A binder to this site on the polymerase nucleotidyl transferase domain-containing protein of Vecturithrix granuli faced a mixed chemical problem. Basic side chains, acidic loop residues and aromatic rings shared one surface, and covering the rings risked burying charges without partners.

The target sequence was: MPDTLTILRELKQLLQAHFPGDIQDVVLFGSQAAGSARKDSDYDVLIVLKRDYTWKRKKALRYVCYDIGLKYDIFLDIKIISFNELHYTIQGKNPVFIQALEHGVFA

The starting nanobody was: QVQLVESGGRLVQTGGSLRLSCAASGDTFNIYEMGWFRQAPGKEREFVAAIYWSVGITYYADSVAGRFTISRDNAKNTVALQMNSLKPEDTAIYYCAAERRLRYGGYYDYWGQGTQVTVSS

Structure prediction before any mutation:
Amino acid sequence: MPDTLTILRELKQLLQAHFPGDIQDVVLFGSQAAGSARKDSDYDVLIVLKRDYTWKRKKALRYVCYDIGLKYDIFLDIKIISFNELHYTIQGKNPVFIQALEHGVFA
Amino acid sequence: QVQLVESGGRLVQTGGSLRLSCAASGDTFNIYEMGWFRQAPGKEREFVAAIYWSVGITYYADSVAGRFTISRDNAKNTVALQMNSLKPEDTAIYYCAAERRLRYGGYYDYWGQGTQVTVSS
């Protein structure tokens, strides 16, 4: 099994291939990013998109991520936010996004 | 499997308010997200609002943003939809739905039976 950063970079490449020009950041956070994870801990991943998205597009993004989860036999906990939501709406003030962007591992 | 039961739908006047509730039971450990969808007669089912199960991240359709609020009651495994400033075009059957994550990926949406909301002019 490749290391966590290698998996994260593969995920970003796959997302960029499926959603050209829309993937700003792919960020691992939580215990896997901090190196404190136990075996079988979830991989908390934040995906920052350049554009706003519909619920249908959010689902499509998750399905691409699930291919990586299947390939490496890992649990991915995917959180999605657009640039606009992050910077210009109350959603960007949620501590989960702040913590991920300040302390997470970027692909 | 997950079971979802909606409640709270009724007849209300234009401009009125209504609160829907959705109770989740069964294998709820891996729910990513719960949400509300609605379907008027002869129309496709459309998204209304969603909330991540573990944190308070919310999403809304443009047509309801600012009028509807989705919330979660951690103690009761329930999700609520507070609907304010109701309009006749909000008339629909409202469905609760959940997305689960499986170890190798997640994909199942679970759906309740629906609760009728009717907004009279």

Every effect on binding described here is a prediction from computed structures, with nothing measured. Numbering runs sequentially along each chain. All swaps were made in the binder, and each trial started from the current lead, which was replaced only when predicted affinity rose.

Trial 1 made Y52→W/Y59→L. Y52 had hydrogen-bonded to the backbone of target I78 and rested on K79, while Y59 had bonded to the backbone of target I80 and lain against Y53 and K58. Predicted affinity was far lower. No reliable pose emerged, so the loss of the tyrosine hydroxyls was only a possible cause.

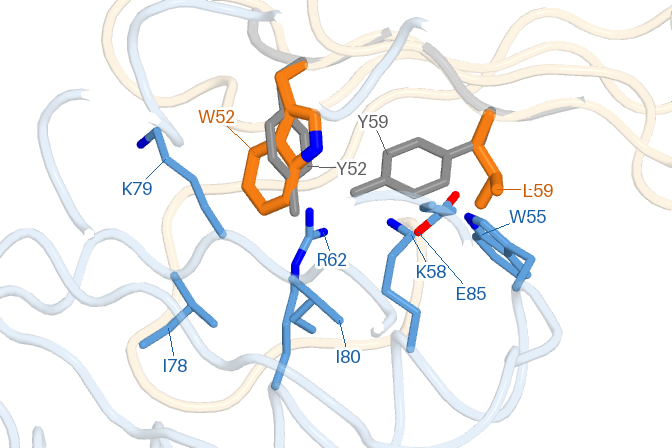
Y52→W/Y59→L is laid onto the earlier pose near target K58, I78, K79 and I80, with old side chains gray, new ones orange and target residues blue. Throughout, dashed lines are the polar contacts of just the one model drawn; some don't hold up in repeat predictions, and the text doesn't count them.

Trial 2, Y32→S/Y52→P/Y107→N, replaced tyrosines that met target D77, the I78–K79 stretch and Y63, respectively. Predicted affinity was essentially unchanged, and the swaps were dropped. S32 and N107 only grazed the target and P52 made no lasting contact, while binder E33 gained a hydrogen bond to target W55 and lost its salt bridge to R62. These tyrosines appeared dispensable, at least together.

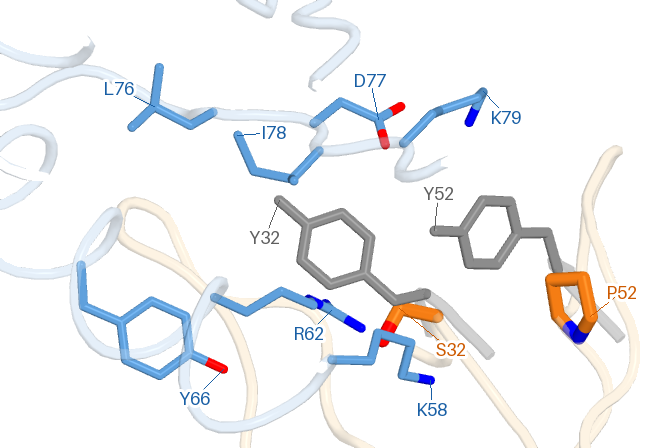
Y32→S and Y52→P are shown with target R62, D77, I78 and K79.

Trial 3 combined Y59→V/R103→K, changing the tyrosine beside target Y53, K58 and I80 and an arginine that paired with target D73 and leaned on F75. The variant had lower predicted affinity. It could not be placed reliably, leaving the cause unresolved.

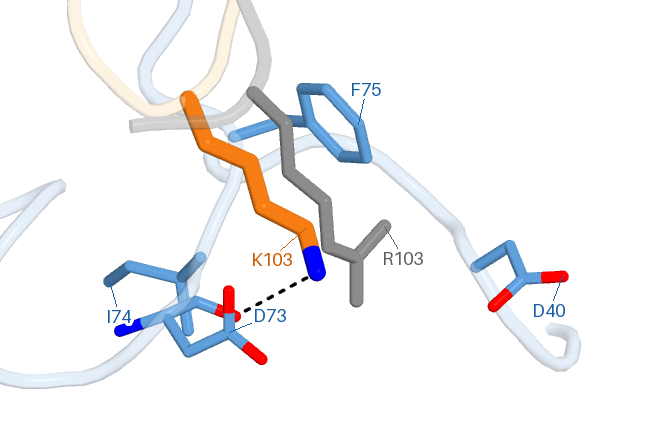
R103→K is shown with target D40, D73 and F75.

In trial 4, Y52→E/Y104→N replaced rings that touched target I78 and K79, and L70, respectively. Predicted affinity came out higher, making this the current lead. E52 held no steady contact, and N104 stayed against L70. Binder E33, V55 and I57 gained contacts with target W55, F97 and Q91, respectively, so the benefit may have come from the surrounding interface resettling.

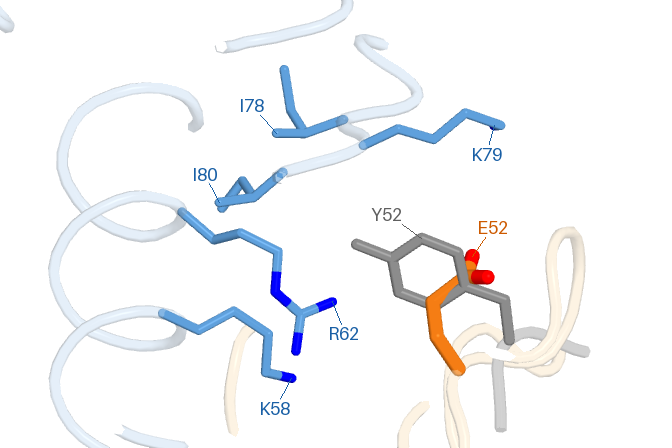
Y52→E is shown with target K58, I78 and K79.

Trial 5 tested F29→S at a CDR1 position with no lasting target contact. Predicted affinity was higher, and the swap was kept. The serine also stayed off the target, so contacts did not explain the gain.

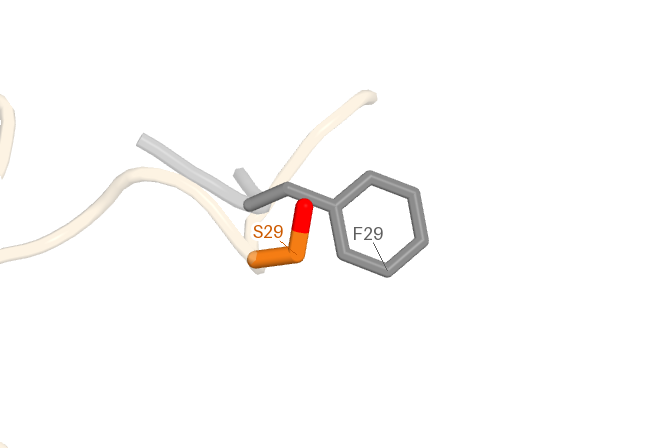
F29→S is shown with no target residue near enough to draw.

Trial 6 made G56→S/N104→G, where the glycine had brushed target Q91 and the asparagine by then only grazed target Y66 and F75. The pair gave lower predicted affinity. Both new residues remained marginal contacts, but binder Y59 lost a hydrogen bond it had come to make with target Y53, perhaps outweighing gains at binder Y32 and E33.

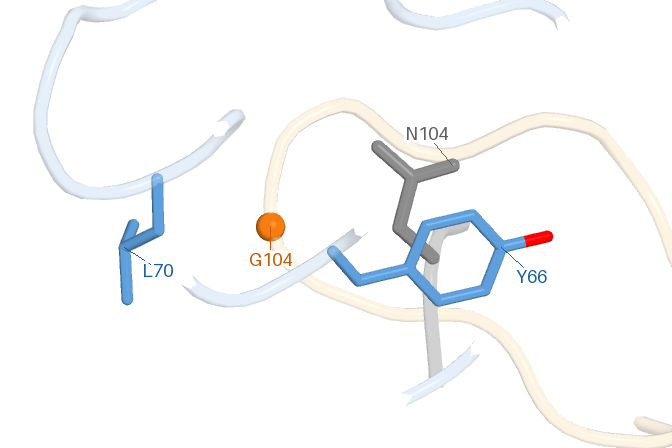
N104→G is shown near target Y66 and L70, with the old binder laid onto the new pose.

Trial 7, E99→N, changed a CDR3 glutamate that formed salt bridges with target K59 and R62. This swap alone left predicted affinity far lower, and no dependable pose was found. The shorter, neutral asparagine probably could not satisfy this basic patch.

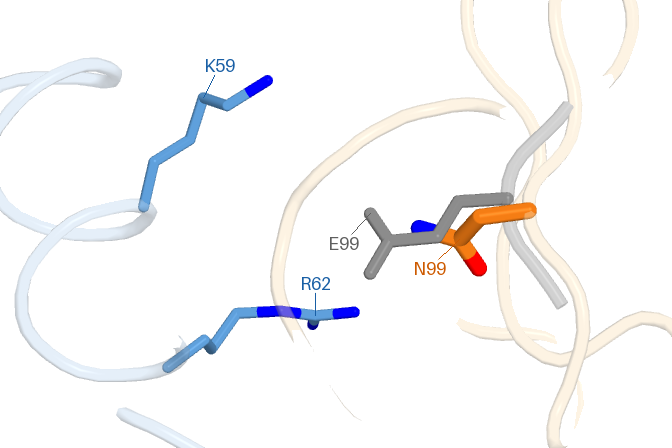
E99→N is shown with target K59 and R62.

Trial 8 introduced Y32→F/Y59→R/R101→K. Y32 had touched target R62 and bonded to the I78 backbone, Y59 had engaged target Y53, W55 and K58, and R101 had paired with target D42 and D77. Predicted affinity was much lower, with no trustworthy pose. An arginine beside target K58 may have been repelled, although that swap was not isolated.

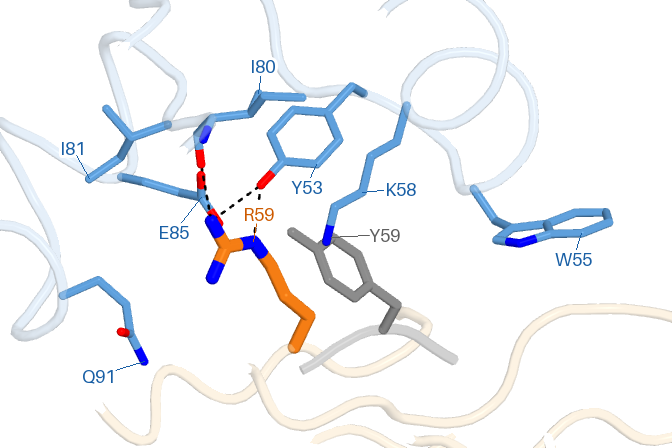
Y59→R is shown with target Y53, W55, K58 and I80.

Trial 9 made N30→S/N104→F/Y107→K. N30 had no steady partner, N104 skimmed target Y66 and F75, and Y107 lay against target Y63. Higher predicted affinity carried all three swaps into the current lead. None of the new residues held a contact, but binder L102 settled against target L76, and binder R103 engaged the target's D40 backbone and D42 carboxylate. The gain was plausibly indirect, through a repositioned CDR3.

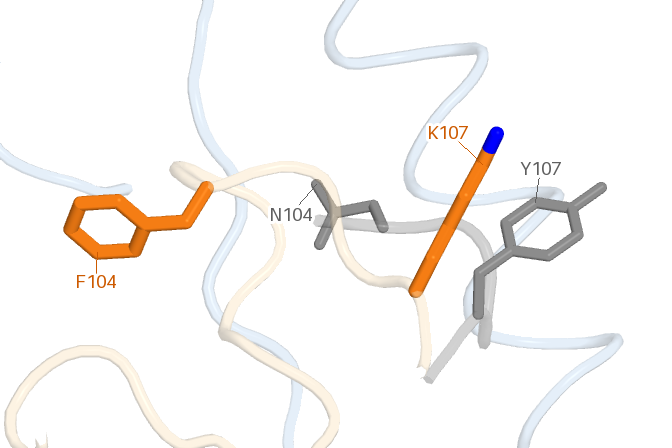
N104→F and Y107→K are shown with the old binder laid onto the new pose and no target residue near enough to draw.

Trial 10, V55→L, enlarged a CDR2 side chain nestled against target K79, N94 and F97. The result was lower predicted affinity. Leucine kept K79 and F97 but lost N94, suggesting that valine's shape fitted this spot better.

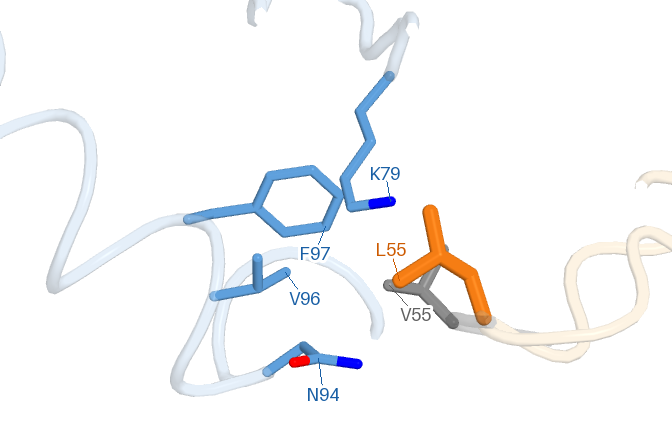
V55→L is shown with target K79, N94, V96 and F97.

In trial 11, Y32→W/I57→A/Y108→S altered residues resting on target R62, Q91 and W55, respectively. Predicted affinity was far lower. W32 spread across target R62, Y66, D77 and I78, A57 scarcely reached Q91, and S108 hydrogen-bonded to target Y63. The binder shifted and lost hydrogen bonds from Y59 and R100, so the broader tryptophan contact apparently did not offset the disruption.

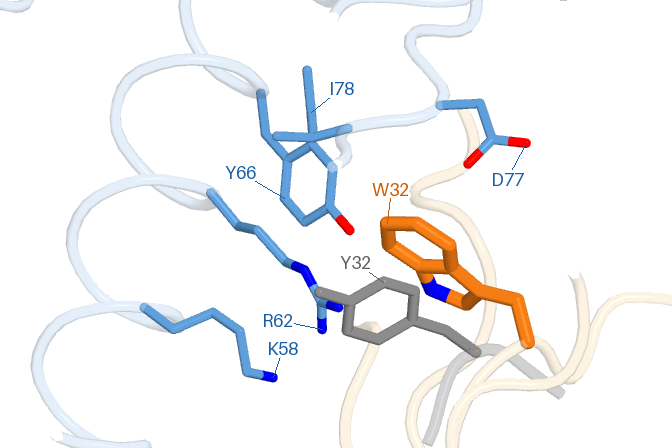
Y32→W is shown with target R62, Y66, D77 and I78.

Trial 12 tested R103→Y/Y108→R. The arginine had engaged target D40, D42 and F75, and the tyrosine had lain on target W55. Much lower predicted affinity followed. In a shifted pose, Y103 retained only F75, and R108 moved to target Y63 and Y66. Giving up both polar links to the acidic loop and ring contact with W55 was a likely cause.

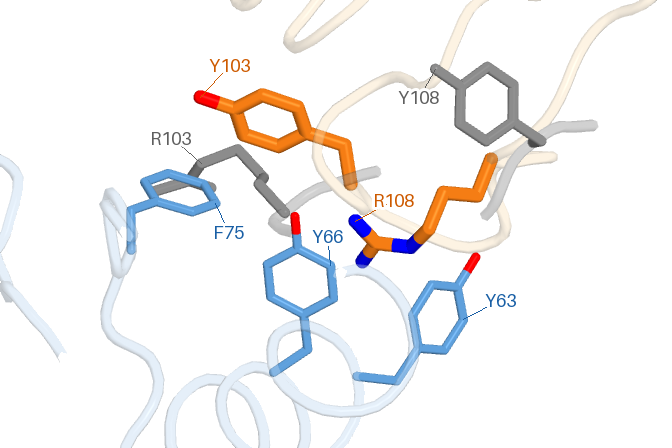
R103→Y/Y108→R is shown near target Y63, Y66 and F75, with the old binder laid onto the new pose.

Trial 13 made E33→D/R103→D/G106→H. E33 had bonded to target W55 and paired with K58, R103 had held target D40, D42 and F75, and G106 had skimmed target R62 and Y63. Predicted affinity was far lower, and the pose was uncertain. An aspartate facing the acidic loop may have been repelled, and the shorter D33 may have fallen short of its partners.

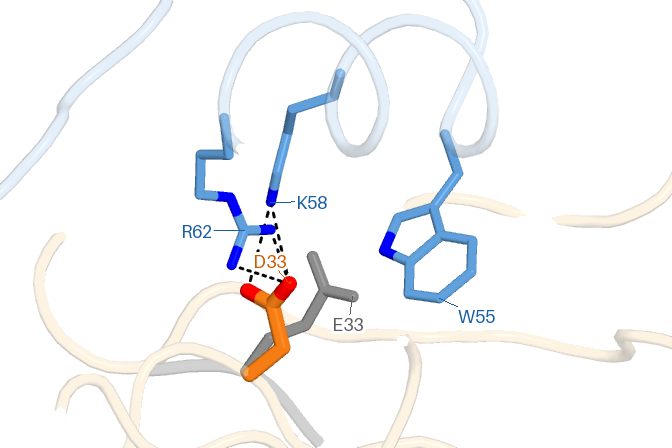
E33→D is shown with target W55, K58 and R62.

Trial 14 combined Y32→E/V55→A/Y59→W. The old residues had touched, in turn, target R62, the K79, N94 and F97 patch, and the Y53, W55 and K58 cluster. This variant's predicted affinity was much lower. W59 kept the tyrosine's partners, A55 met target K79, N94 and V96 but not F97, and E32 paired with R62 while sitting near target D77. Repulsion from that aspartate may have contributed, as may contacts lost by binder R100, L102 and R103.

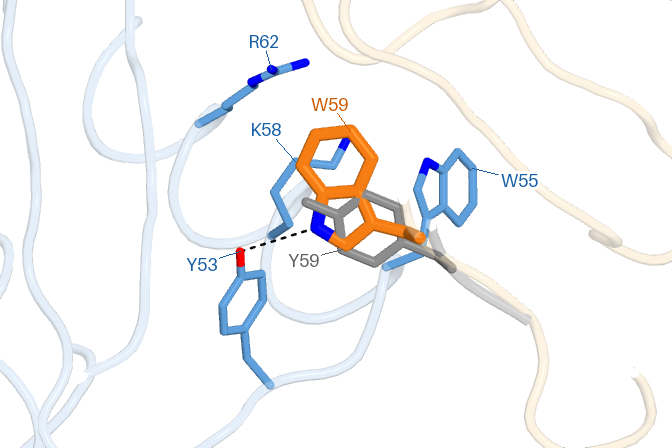
Y59→W is shown with target Y53, W55, K58 and R62.

Trial 15, G56→H/Y59→E/R103→F, changed the glycine near target Q91, the tyrosine on target Y53, W55 and K58, and the arginine at target D40, D42 and F75. Predicted affinity proved far lower. H56 made a backbone hydrogen bond to target N94, and E59 paired with K58 but left Y53. F103 had no stable partner, and the pose moved. The new polar links evidently did not make up for those surrendered or for lost CDR2 packing.

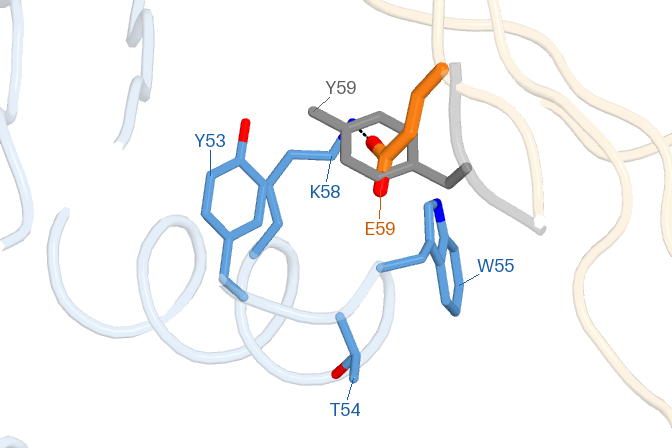
Y59→E is shown with target Y53, W55 and K58.

Trial 16 made Y32→W/R101→K, where the tyrosine had rested on target R62 and the arginine had paired with target D42. Predicted affinity was again far lower. Both contacts survived and W32 added target D77, but binder V55 lost target K79, and binder R100 and L102 lost target R62. The bulkier ring may have displaced its neighbors, though the lysine could share responsibility.

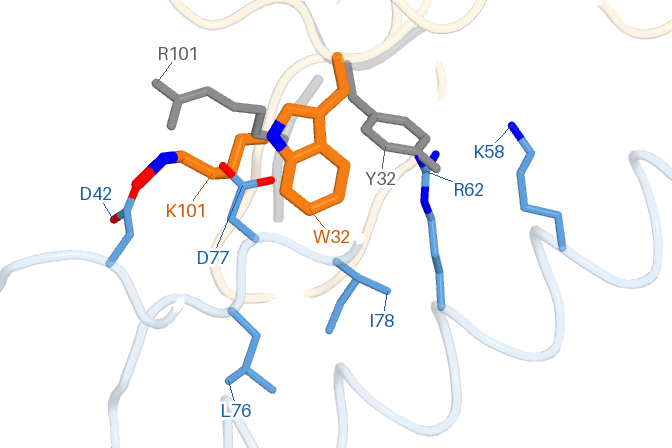
Y32→W/R101→K is shown with target D42, R62 and D77.

The best design overall came from trial 9 and carried F29→S/N30→S/Y52→E/Y104→F/Y107→K. Its predicted affinity was far higher than that of the starting nanobody, and its interface was modeled with confidence.

Its sequence was: QVQLVESGGRLVQTGGSLRLSCAASGDTSSIYEMGWFRQAPGKEREFVAAIEWSVGITYYADSVAGRFTISRDNAKNTVALQMNSLKPEDTAIYYCAAERRLRFGGKYDYWGQGTQVTVSS

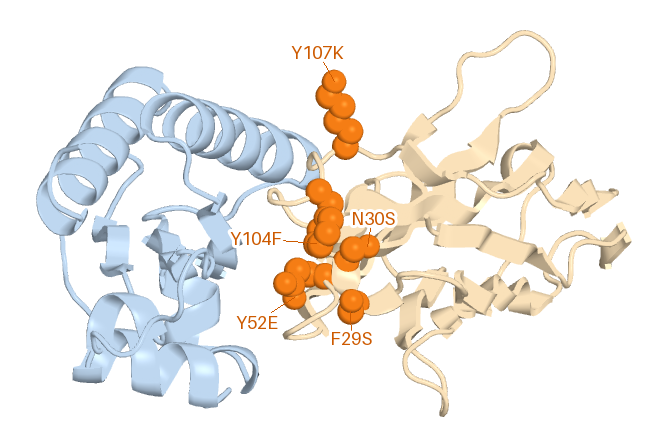
The whole final complex is shown with the target pale blue, the binder pale orange and side chains that differ from the start as orange spheres.

None of the retained swaps touched the target steadily, so the predictions favored adjusting the periphery while preserving a core of matched charges and rings. Binder glutamates E33 and E99 met target K58 and R62, and binder arginines R101 and R103 met the acidic loop around target D42. Aromatic binder residues F37, F47, Y59 and Y108 gathered around target W55, with Y59 also bonding to target Y53. Aliphatic binder residues V55, I57 and L102 supplied packing near target F97, Q91 and L76, respectively.

Within this core, single swaps supported only glutamate at 99 and valine at 55, although every combination that replaced Y59 or R103 also had lower predicted affinity. The predictions argued against neutralizing or reversing the paired charges, enlarging binder position 55, placing tryptophan or glutamate at position 32, and gaining local contacts at the expense of those in the neighboring loops.